# Shaping a minibinder for a DUF600 family protein

The target is a DUF600 family protein from Alphaproteobacteria, possibly a single domain of it. The binder has 64 residues. All structures and outcomes here are computed, so read every effect on binding as a prediction rather than a measurement.

Target sequence: MTFDKVRADALIVEIGRMIAADPSYVSRDWIGAALVIEVAPRRRMYGFVYLADGDWEAETPGDFEIIEKAETLSDIMAVEDKRWTRCLVQLTQPGPELKIQFDYGSEDWNVSPSNHVEMVDKLRP

Starting binder: MLKLFLKKKNKTVLEIKFDDKKEVFAFIKEIKKLGDDYEAYAKDDGKKIYLFRGKNKLKLFDDQ

Here is the predicted structure of the unmutated complex.
Amino acid sequence: MTFDKVRADALIVEIGRMIAADPSYVSRDWIGAALVIEVAPRRRMYGFVYLADGDWEAETPGDFEIIEKAETLSDIMAVEDKRWTRCLVQLTQPGPELKIQFDYGSEDWNVSPSNHVEMVDKLRP
Amino acid sequence: MLKLFLKKKNKTVLEIKFDDKKEVFAFIKEIKKLGDDYEAYAKDDGKKIYLFRGKNKLKLFDDQ
């Protein structure tokens, strides 16, 4: 029917904080960041940081705990056997502010060697 | 868990973490189809392990 929104929101905020505090992100002067976390059928993540000059760099957190948190979030949000398999976490400075979106089975954010160029602008906050 | 770095012309254009090394090999197979502009390596305890250093490789989109 519904899921525990309070618990889900707390976990979303925790995930955002873990990204922003990751040494790979703290060391950069980014104005935006995007991270795609896949929790099923297998675990993956990929992402980018966006710089004030309009450039970008590939970046992912050093810690896999973030994927585990995302798995828990997907379990919390599951309703009647429907669960998302990927989420997109976007951060924008200042703040940073957090936005999260969920994918229940499309291929919209599935990265491949042939489409990686498209993902940079597609995922830009 | 493995972190793969995909490079084109000395720029890292994708950094992706995989759960399973079979996923890495499948990804490399697709990279080889794109041509010799790409390099791919993984880090294992900080040590780079080059998985693909394309030179003079044919670009294949599909088997059409």

The binder's second strand lies along the edge of a target sheet, with backbone hydrogen bonds from binder Lys17 to target Met45 and from binder Asp19 to target Arg43. Binder Val13, Leu14 and Ile16 meet an aromatic surface that includes target Tyr46, Trp56 and His116. The binder's first helix covers the target loop around Pro113.

Each mutant is made from, and compared with, the best design so far, called the parent sequence. Edits are always in the binder, and residues numbered above 40 belong to the target.

## The helix and the aromatic surface

Problem: Binder Phe18 rests on target Arg44, Phe27 on Ser112 and Pro113, and Leu34 on Pro113 and Ser114. What does Phe18→Tyr/Phe27→Trp/Leu34→Glu do?

Solution: It is predicted to diminish binding. Tyr18 hydrogen-bonds to Arg44 and Trp27 reaches Val111, but binder Ile16 loses Tyr46 and Lys3 loses Thr60. The larger ring may shift the binder, or a charge may sit poorly against proline.

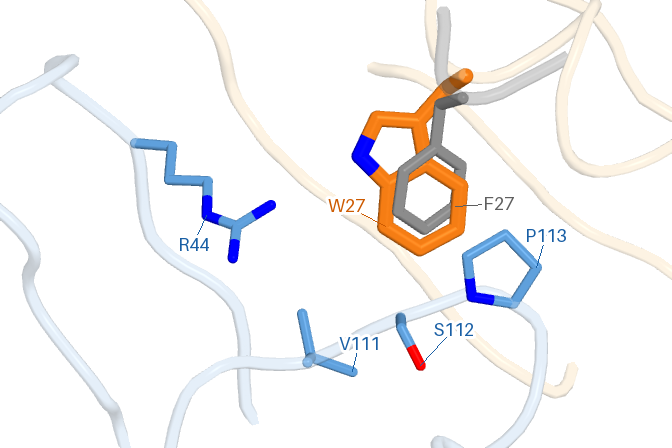
Phe27→Trp near target Val111, Ser112 and Pro113, with the old side chain gray, the new one orange and target residues blue. Here and below, any dashes link polar atoms that lie close in one sampled model; the text counts only contacts that most of the models share.

Problem: Met1 touches target Phe64, Leu6 grazes His116, and Val13 lies against Trp56 and His116. How does Met1→Val/Leu6→Lys/Val13→Ser fare?

Solution: The modelled interface deteriorates, and the binder cannot be placed reliably. With no contacts to inspect, one can only suspect that smaller or more polar side chains cover these target rings poorly.

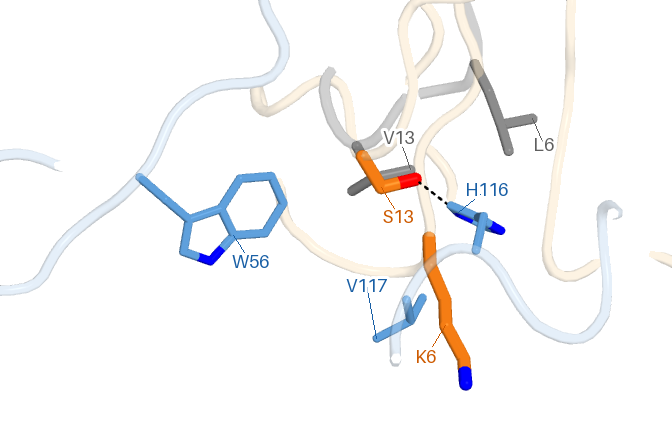
Val13→Ser and Leu6→Lys near target Trp56, His116 and Val117.

Problem: Leu14 nestles among target Tyr46, Val111 and His116, Glu23 forms a salt bridge with Arg42, and Leu34 covers Pro113 and Ser114. What follows from Leu14→Ile/Glu23→Leu/Leu34→Phe?

Solution: This mutant is predicted to be deleterious, and its position is again uncertain. Isoleucine branches nearer the backbone and may fit the Leu14 site badly, though the other edits could contribute.

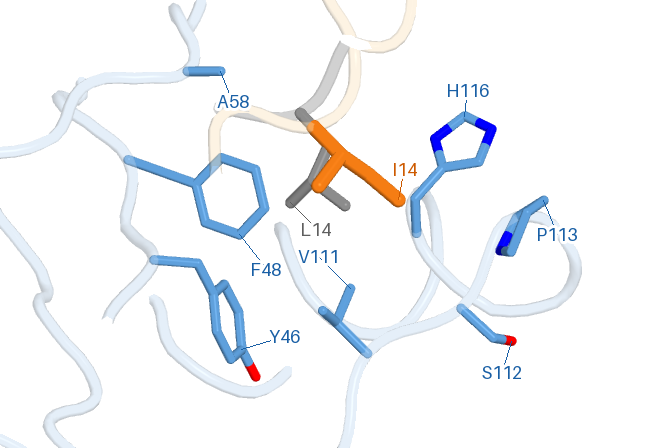
Leu14→Ile amid target Tyr46, Phe48, Val111 and His116.

## The strand edge and its charges

Problem: Glu15 hydrogen-bonds to target Thr60 but sits near the like-charged Glu59, while Glu23 pairs with Arg42. What is the effect of Glu15→Lys/Glu23→Asp?

Solution: It is predicted to be neutral, so the parent sequence stays. Lys15 gains a salt bridge to Glu59 but gives up Thr60, and the shorter Asp23 touches Arg42 without bridging to it. Gains and losses may cancel.

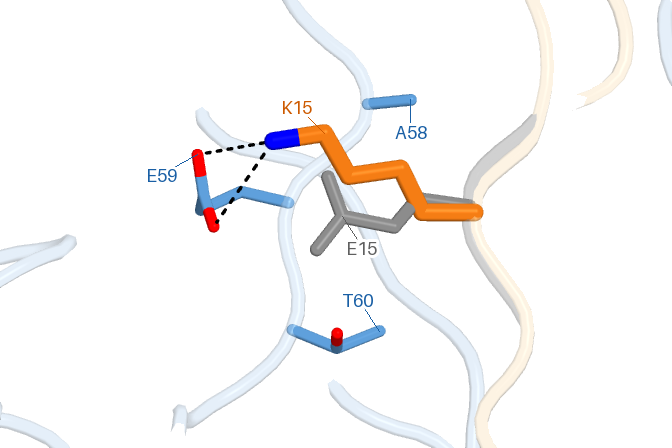
Glu15→Lys beside target Ala58, Glu59 and Thr60.

Problem: Lys11 leans on target Trp56 and hydrogen-bonds to its backbone, and Glu15 spans Ala58 to Thr60. What happens with Lys11→Leu/Glu15→Arg?

Solution: The pair is predicted to diminish binding. No dependable arrangement emerges, so the cause is unclear, although neither residue can reproduce all its predecessor's hydrogen bonding.

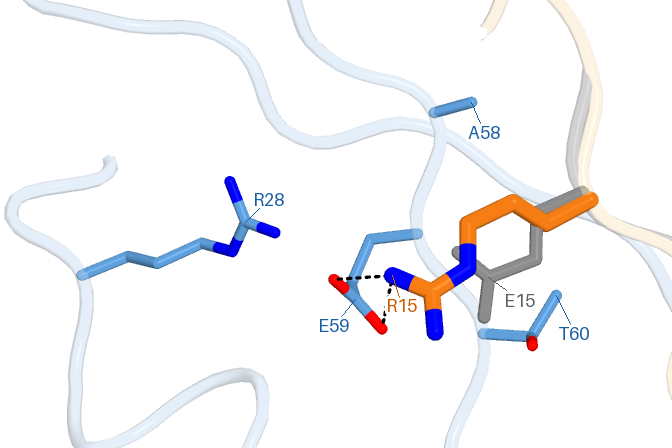
Glu15→Arg near target Ala58, Glu59 and Thr60.

Problem: Lys11 meets target Trp56. Lys17 touches Met45 and Phe64 and bonds to the backbone of Pro61 and Gly62, while Asp19 pairs with Arg43. How does Lys11→His/Lys17→Arg/Asp19→Phe compare?

Solution: The modelled interface is about as good as before. His11 makes no lasting contact, and Arg17 keeps the Met45 backbone bond while reaching Thr60. Phe19 trades its bonds to Arg43 for nonpolar contact with Phe64 and Ile67, which may offset the losses.

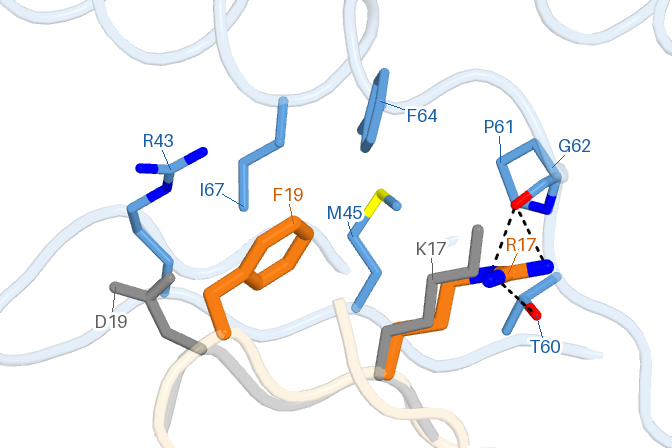
Lys17→Arg and Asp19→Phe near target Arg43, Met45, Thr60, Phe64 and Ile67.

Problem: Phe18, Asp19 and Glu23 face target Arg44, Arg43 and Arg42, respectively, the two acids forming salt bridges. What comes of Phe18→Tyr/Asp19→Glu/Glu23→Asp?

Solution: It is predicted to boost binding and becomes the parent sequence. Tyr18 adds a hydrogen bond to Arg44, Glu19 keeps both links to Arg43, and Asp23 loses its salt bridge. The new hydroxyl plausibly helps, but it was also in the first mutant, so it guarantees nothing alone.

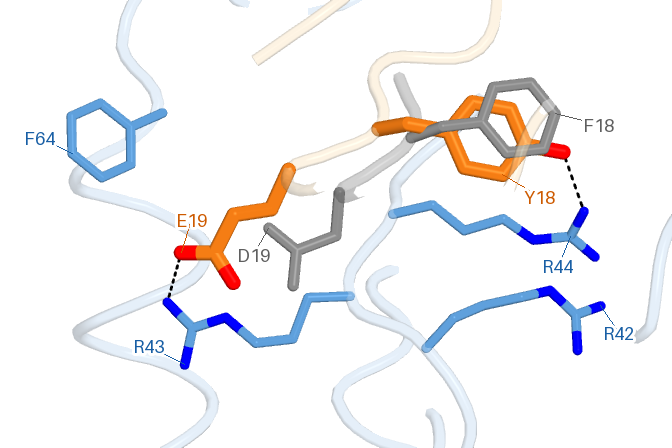
Asp19→Glu and Phe18→Tyr beside target Arg42, Arg43, Arg44 and Phe64.

## Around target Pro113 and His116

Problem: Val13 lies on target Trp56 and His116, Glu19 pairs with Arg43, and Phe27 covers Ser112 and Pro113. What does Val13→Arg/Glu19→Asp/Phe27→Tyr bring?

Solution: The modelled interface deteriorates sharply. Tyr27 adds hydrogen bonds to Arg44 and the Val111 backbone, but Arg13 leaves His116 and Asp19 loses the salt bridge. The extra bonds apparently cannot pay for the disturbed fit.

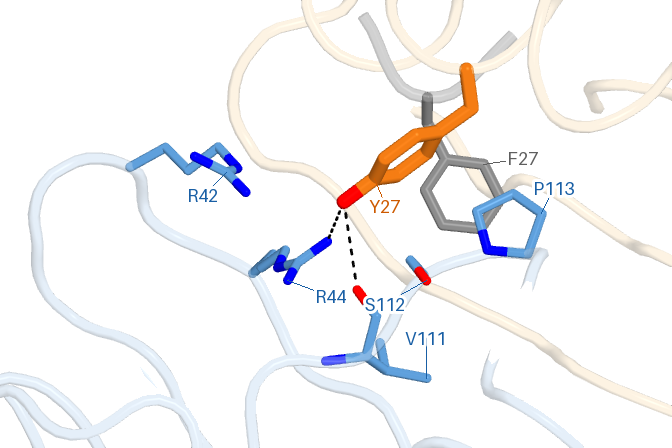
Phe27→Tyr near target Arg44, Val111, Ser112 and Pro113.

Problem: Thr12 only brushes target Trp56 and Ala58, Phe27 sits on Ser112 and Pro113, and Tyr38 touches and hydrogen-bonds to His116. What about Thr12→Phe/Phe27→Tyr/Tyr38→Asn?

Solution: It is predicted to be strongly deleterious, and the binder's placement is unreliable. Tyr27 has now featured in two large setbacks, which casts suspicion on it, though losing the Tyr38 ring could matter too.

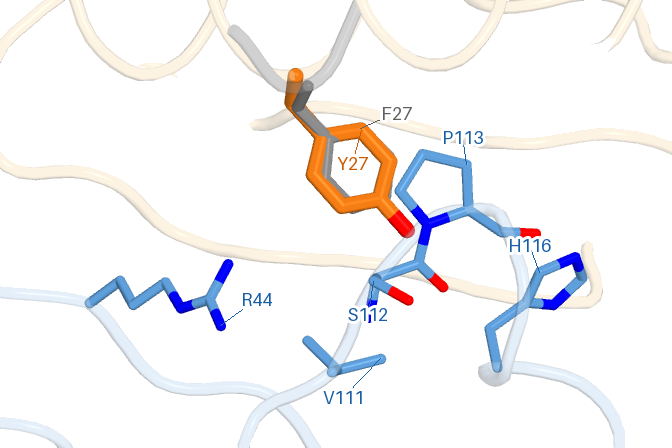
Phe27→Tyr with target Arg44, Val111, Pro113 and His116.

Problem: Lys3 hydrogen-bonds to target Thr60, Lys17 contacts Met45, Pro61, Gly62 and Phe64, and Leu34 rests on Pro113 and Ser114. How does Lys3→Glu/Lys17→Arg/Leu34→Phe perform?

Solution: Predicted binding hardly changes. Glu3 lets go of the target, Arg17 bonds to the backbone of Thr60 and Pro61, and Phe34 keeps leucine's contacts. The Lys3 bond seems dispensable in this combination.

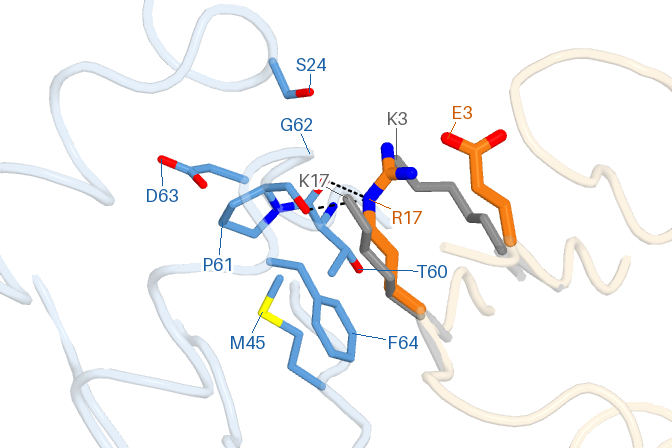
Lys17→Arg and Lys3→Glu near target Met45, Thr60, Pro61 and Gly62.

## The hydrophobic center and its flanks

Problem: Thr12 skims target Trp56 and Ala58, Leu14 now sits among Tyr46, Phe48 and Val111, and Leu34 meets Pro113 and Ser114. What results from Thr12→Val/Leu14→Ala/Leu34→Glu?

Solution: The mutant is predicted to diminish binding greatly. Val12 and Glu34 keep the old contacts, whereas Ala14 loses all three hydrophobic partners. The vacated space is the likeliest cause, although Glu34 also appeared in an earlier setback.

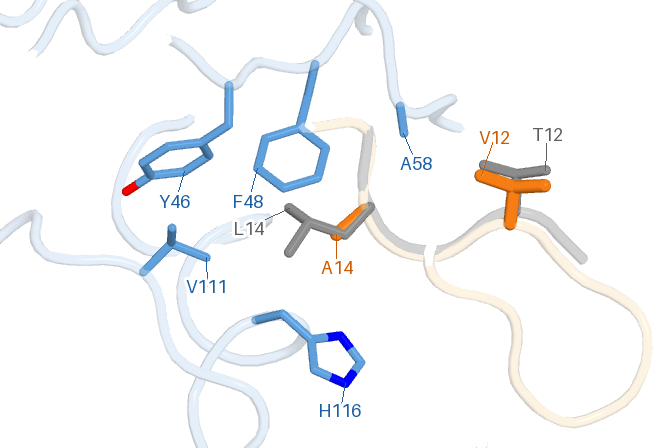
Leu14→Ala and Thr12→Val near target Tyr46, Phe48, Ala58 and Val111.

Problem: Leu6 is just within reach of target His116, Tyr18 lies along and bonds to Arg44, and Phe27 covers Ser112 and Pro113. What does Leu6→His/Tyr18→Asp/Phe27→Gln do?

Solution: The modelled interface deteriorates badly. His6 has no stable partner, Asp18 touches Arg44 without a salt bridge, Gln27 retains only Pro113, and Leu14 slips off Tyr46. The two rings probably supplied a breadth of contact that small polar groups lack.

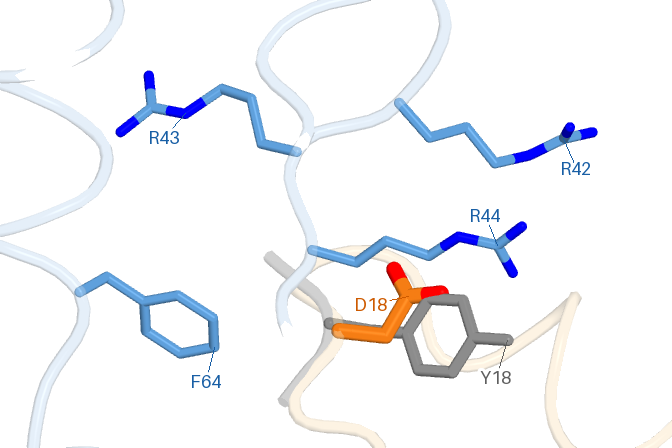
Tyr18→Asp beside target Arg42, Arg43 and Arg44.

Problem: Leu14 contacts target Tyr46, Phe48 and Val111, Glu15 bonds to Thr60 beside Glu59, and Glu19 pairs with Arg43. How does Leu14→Gln/Glu15→Lys/Glu19→Asp turn out?

Solution: It is predicted to be deleterious. Lys15 and Asp19 both form salt bridges, but Gln14 turns away to hydrogen-bond with Asn115 and the Ser112 backbone. As with alanine, leaving the hydrophobic site seems costly.

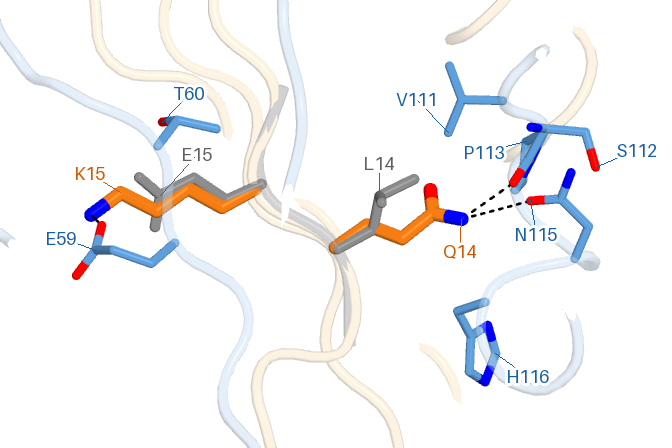
Glu15→Lys and Leu14→Gln near target Glu59, Ser112, Asn115 and His116.

## Along target Thr60 and Phe64

Problem: Val13 touches target Trp56 and His116, and Glu15 bonds to Thr60 next to the negative Glu59. What is expected of Val13→Leu/Glu15→Ile?

Solution: The pair is predicted to be neutral and is not kept. Ile15 removes the charge repulsion and settles on Ala58 and Thr60, while Leu13 loses Trp56. One edit may mask the other.

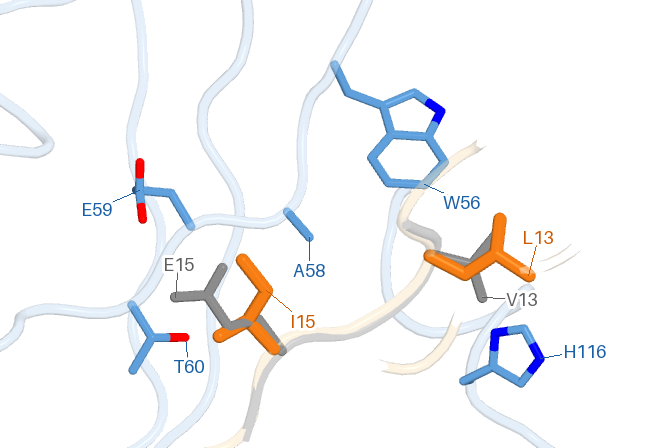
Glu15→Ile and Val13→Leu near target Trp56, Ala58, Thr60 and His116.

Problem: Glu15 still neighbors target Glu59 and Thr60, and Lys17 lies on Met45 and Phe64 while bonding to the Pro61 and Gly62 backbone. What happens with Glu15→Ile/Lys17→Val?

Solution: The modelled interface improves, making this the parent sequence. Ile15 covers Ala58 and Thr60, and Val17 keeps the Met45 backbone bond while touching Met45, Thr60 and Phe64. Several hydrogen bonds vanish, including Glu19's to the Arg43 backbone. Still, β-branched side chains suit strands, and burying nonpolar surface with less charge repulsion may outweigh those losses.

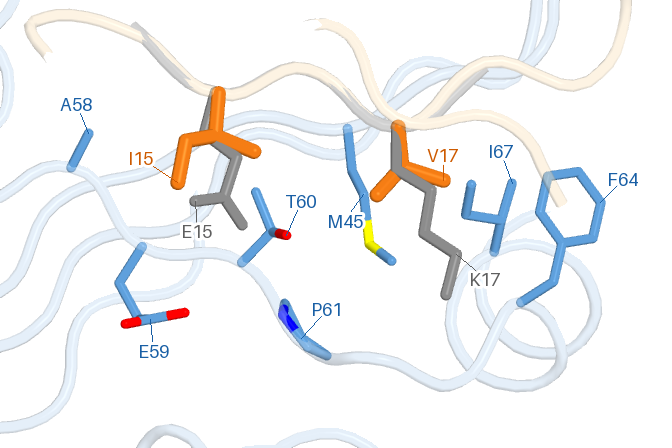
Lys17→Val and Glu15→Ile against target Met45, Ala58, Thr60 and Phe64.

Problem: Val17 contacts target Met45, Thr60 and Phe64, whereas Lys33 and Asp36 have no regular partner on the target. What does Val17→Leu/Lys33→Asp/Asp36→Leu yield?

Solution: It is predicted to be beneficial, and all three edits carry forward. Leu17 keeps Met45 and Phe64 and reaches Gly62. Leu36 takes over contact with Pro113 from Leu34, while Asp33 stays clear of the interface. Either leucine could be improving the nonpolar fit.

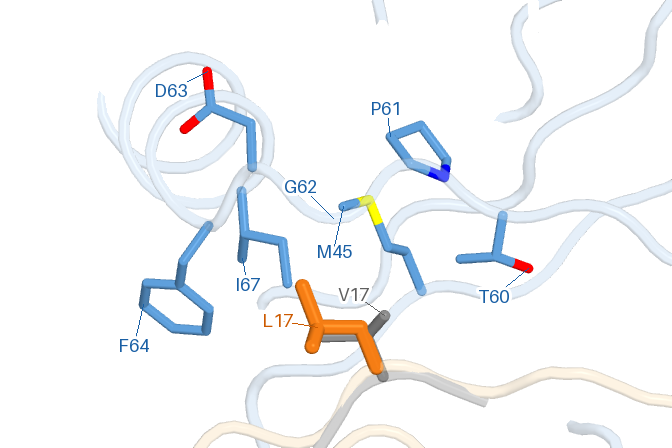
Val17→Leu among target Met45, Gly62 and Phe64.

Problem: Leu6 grazes target His116, Ile15 covers Ala58 and Thr60, and Glu19 touches Phe64 and has both its backbone bond and salt bridge to Arg43. How does Leu6→Asp/Ile15→Val/Glu19→Arg fare?

Solution: It is predicted to diminish binding severely. Val15 preserves its contacts, but Asp6 makes none, and Arg19 sets a positive charge against Arg43. Met1 and Lys3 also lose their partners. Repulsion at position 19 is the most obvious suspect.

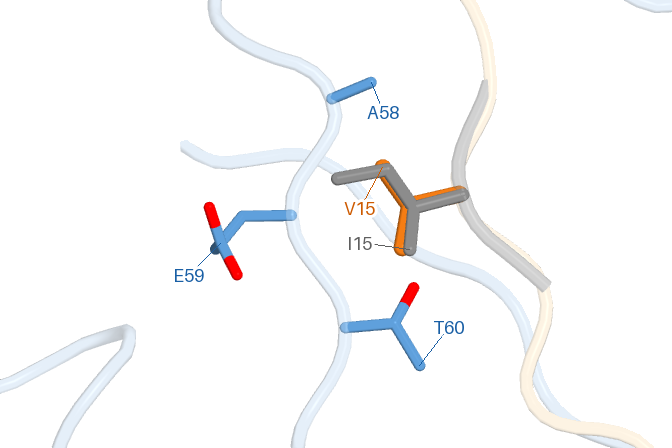
Ile15→Val beside target Ala58, Glu59 and Thr60.

## The resulting design

The best design carries Glu15→Ile/Lys17→Leu/Phe18→Tyr/Asp19→Glu/Glu23→Asp/Lys33→Asp/Asp36→Leu. It is predicted to bind far better than the start, with a confidently modelled interface.

Final binder: MLKLFLKKKNKTVLIILYEDKKDVFAFIKEIKDLGLDYEAYAKDDGKKIYLFRGKNKLKLFDDQ

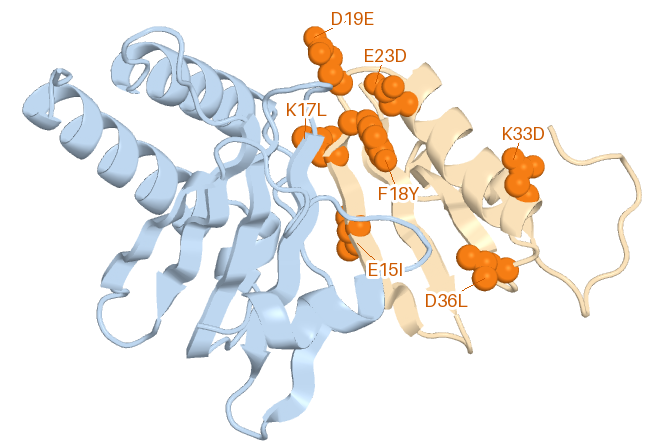
The final complex, with the target pale blue, the binder pale orange and side chains that differ from the start as orange spheres.

## What the target wants

Because edits came in groups, preferences at single positions remain inferences. The predictions favor a binder strand paired with the backbone of target Met45 and Arg43, carrying mostly nonpolar side chains. They favor Leu14 against target Tyr46 and Val111, Val13 against Trp56 and His116, Ile15 over Ala58 and Thr60, and Leu17 beside Met45 and Phe64.

At the target's arginines, they favor Tyr18 along Arg44 and Glu19 opposite Arg43, while the salt bridge to Arg42 appears expendable. Phe27 and Leu36 cover target Pro113, and Tyr38 meets His116.

Every replacement of Leu14 or Phe27 came in a mutant predicted to bind worse, as did serine or arginine at 13, aspartate at 18, arginine at 19 and glutamate at 34. Above all, the predictions argue against giving up a snug hydrophobic fit for extra hydrogen bonds.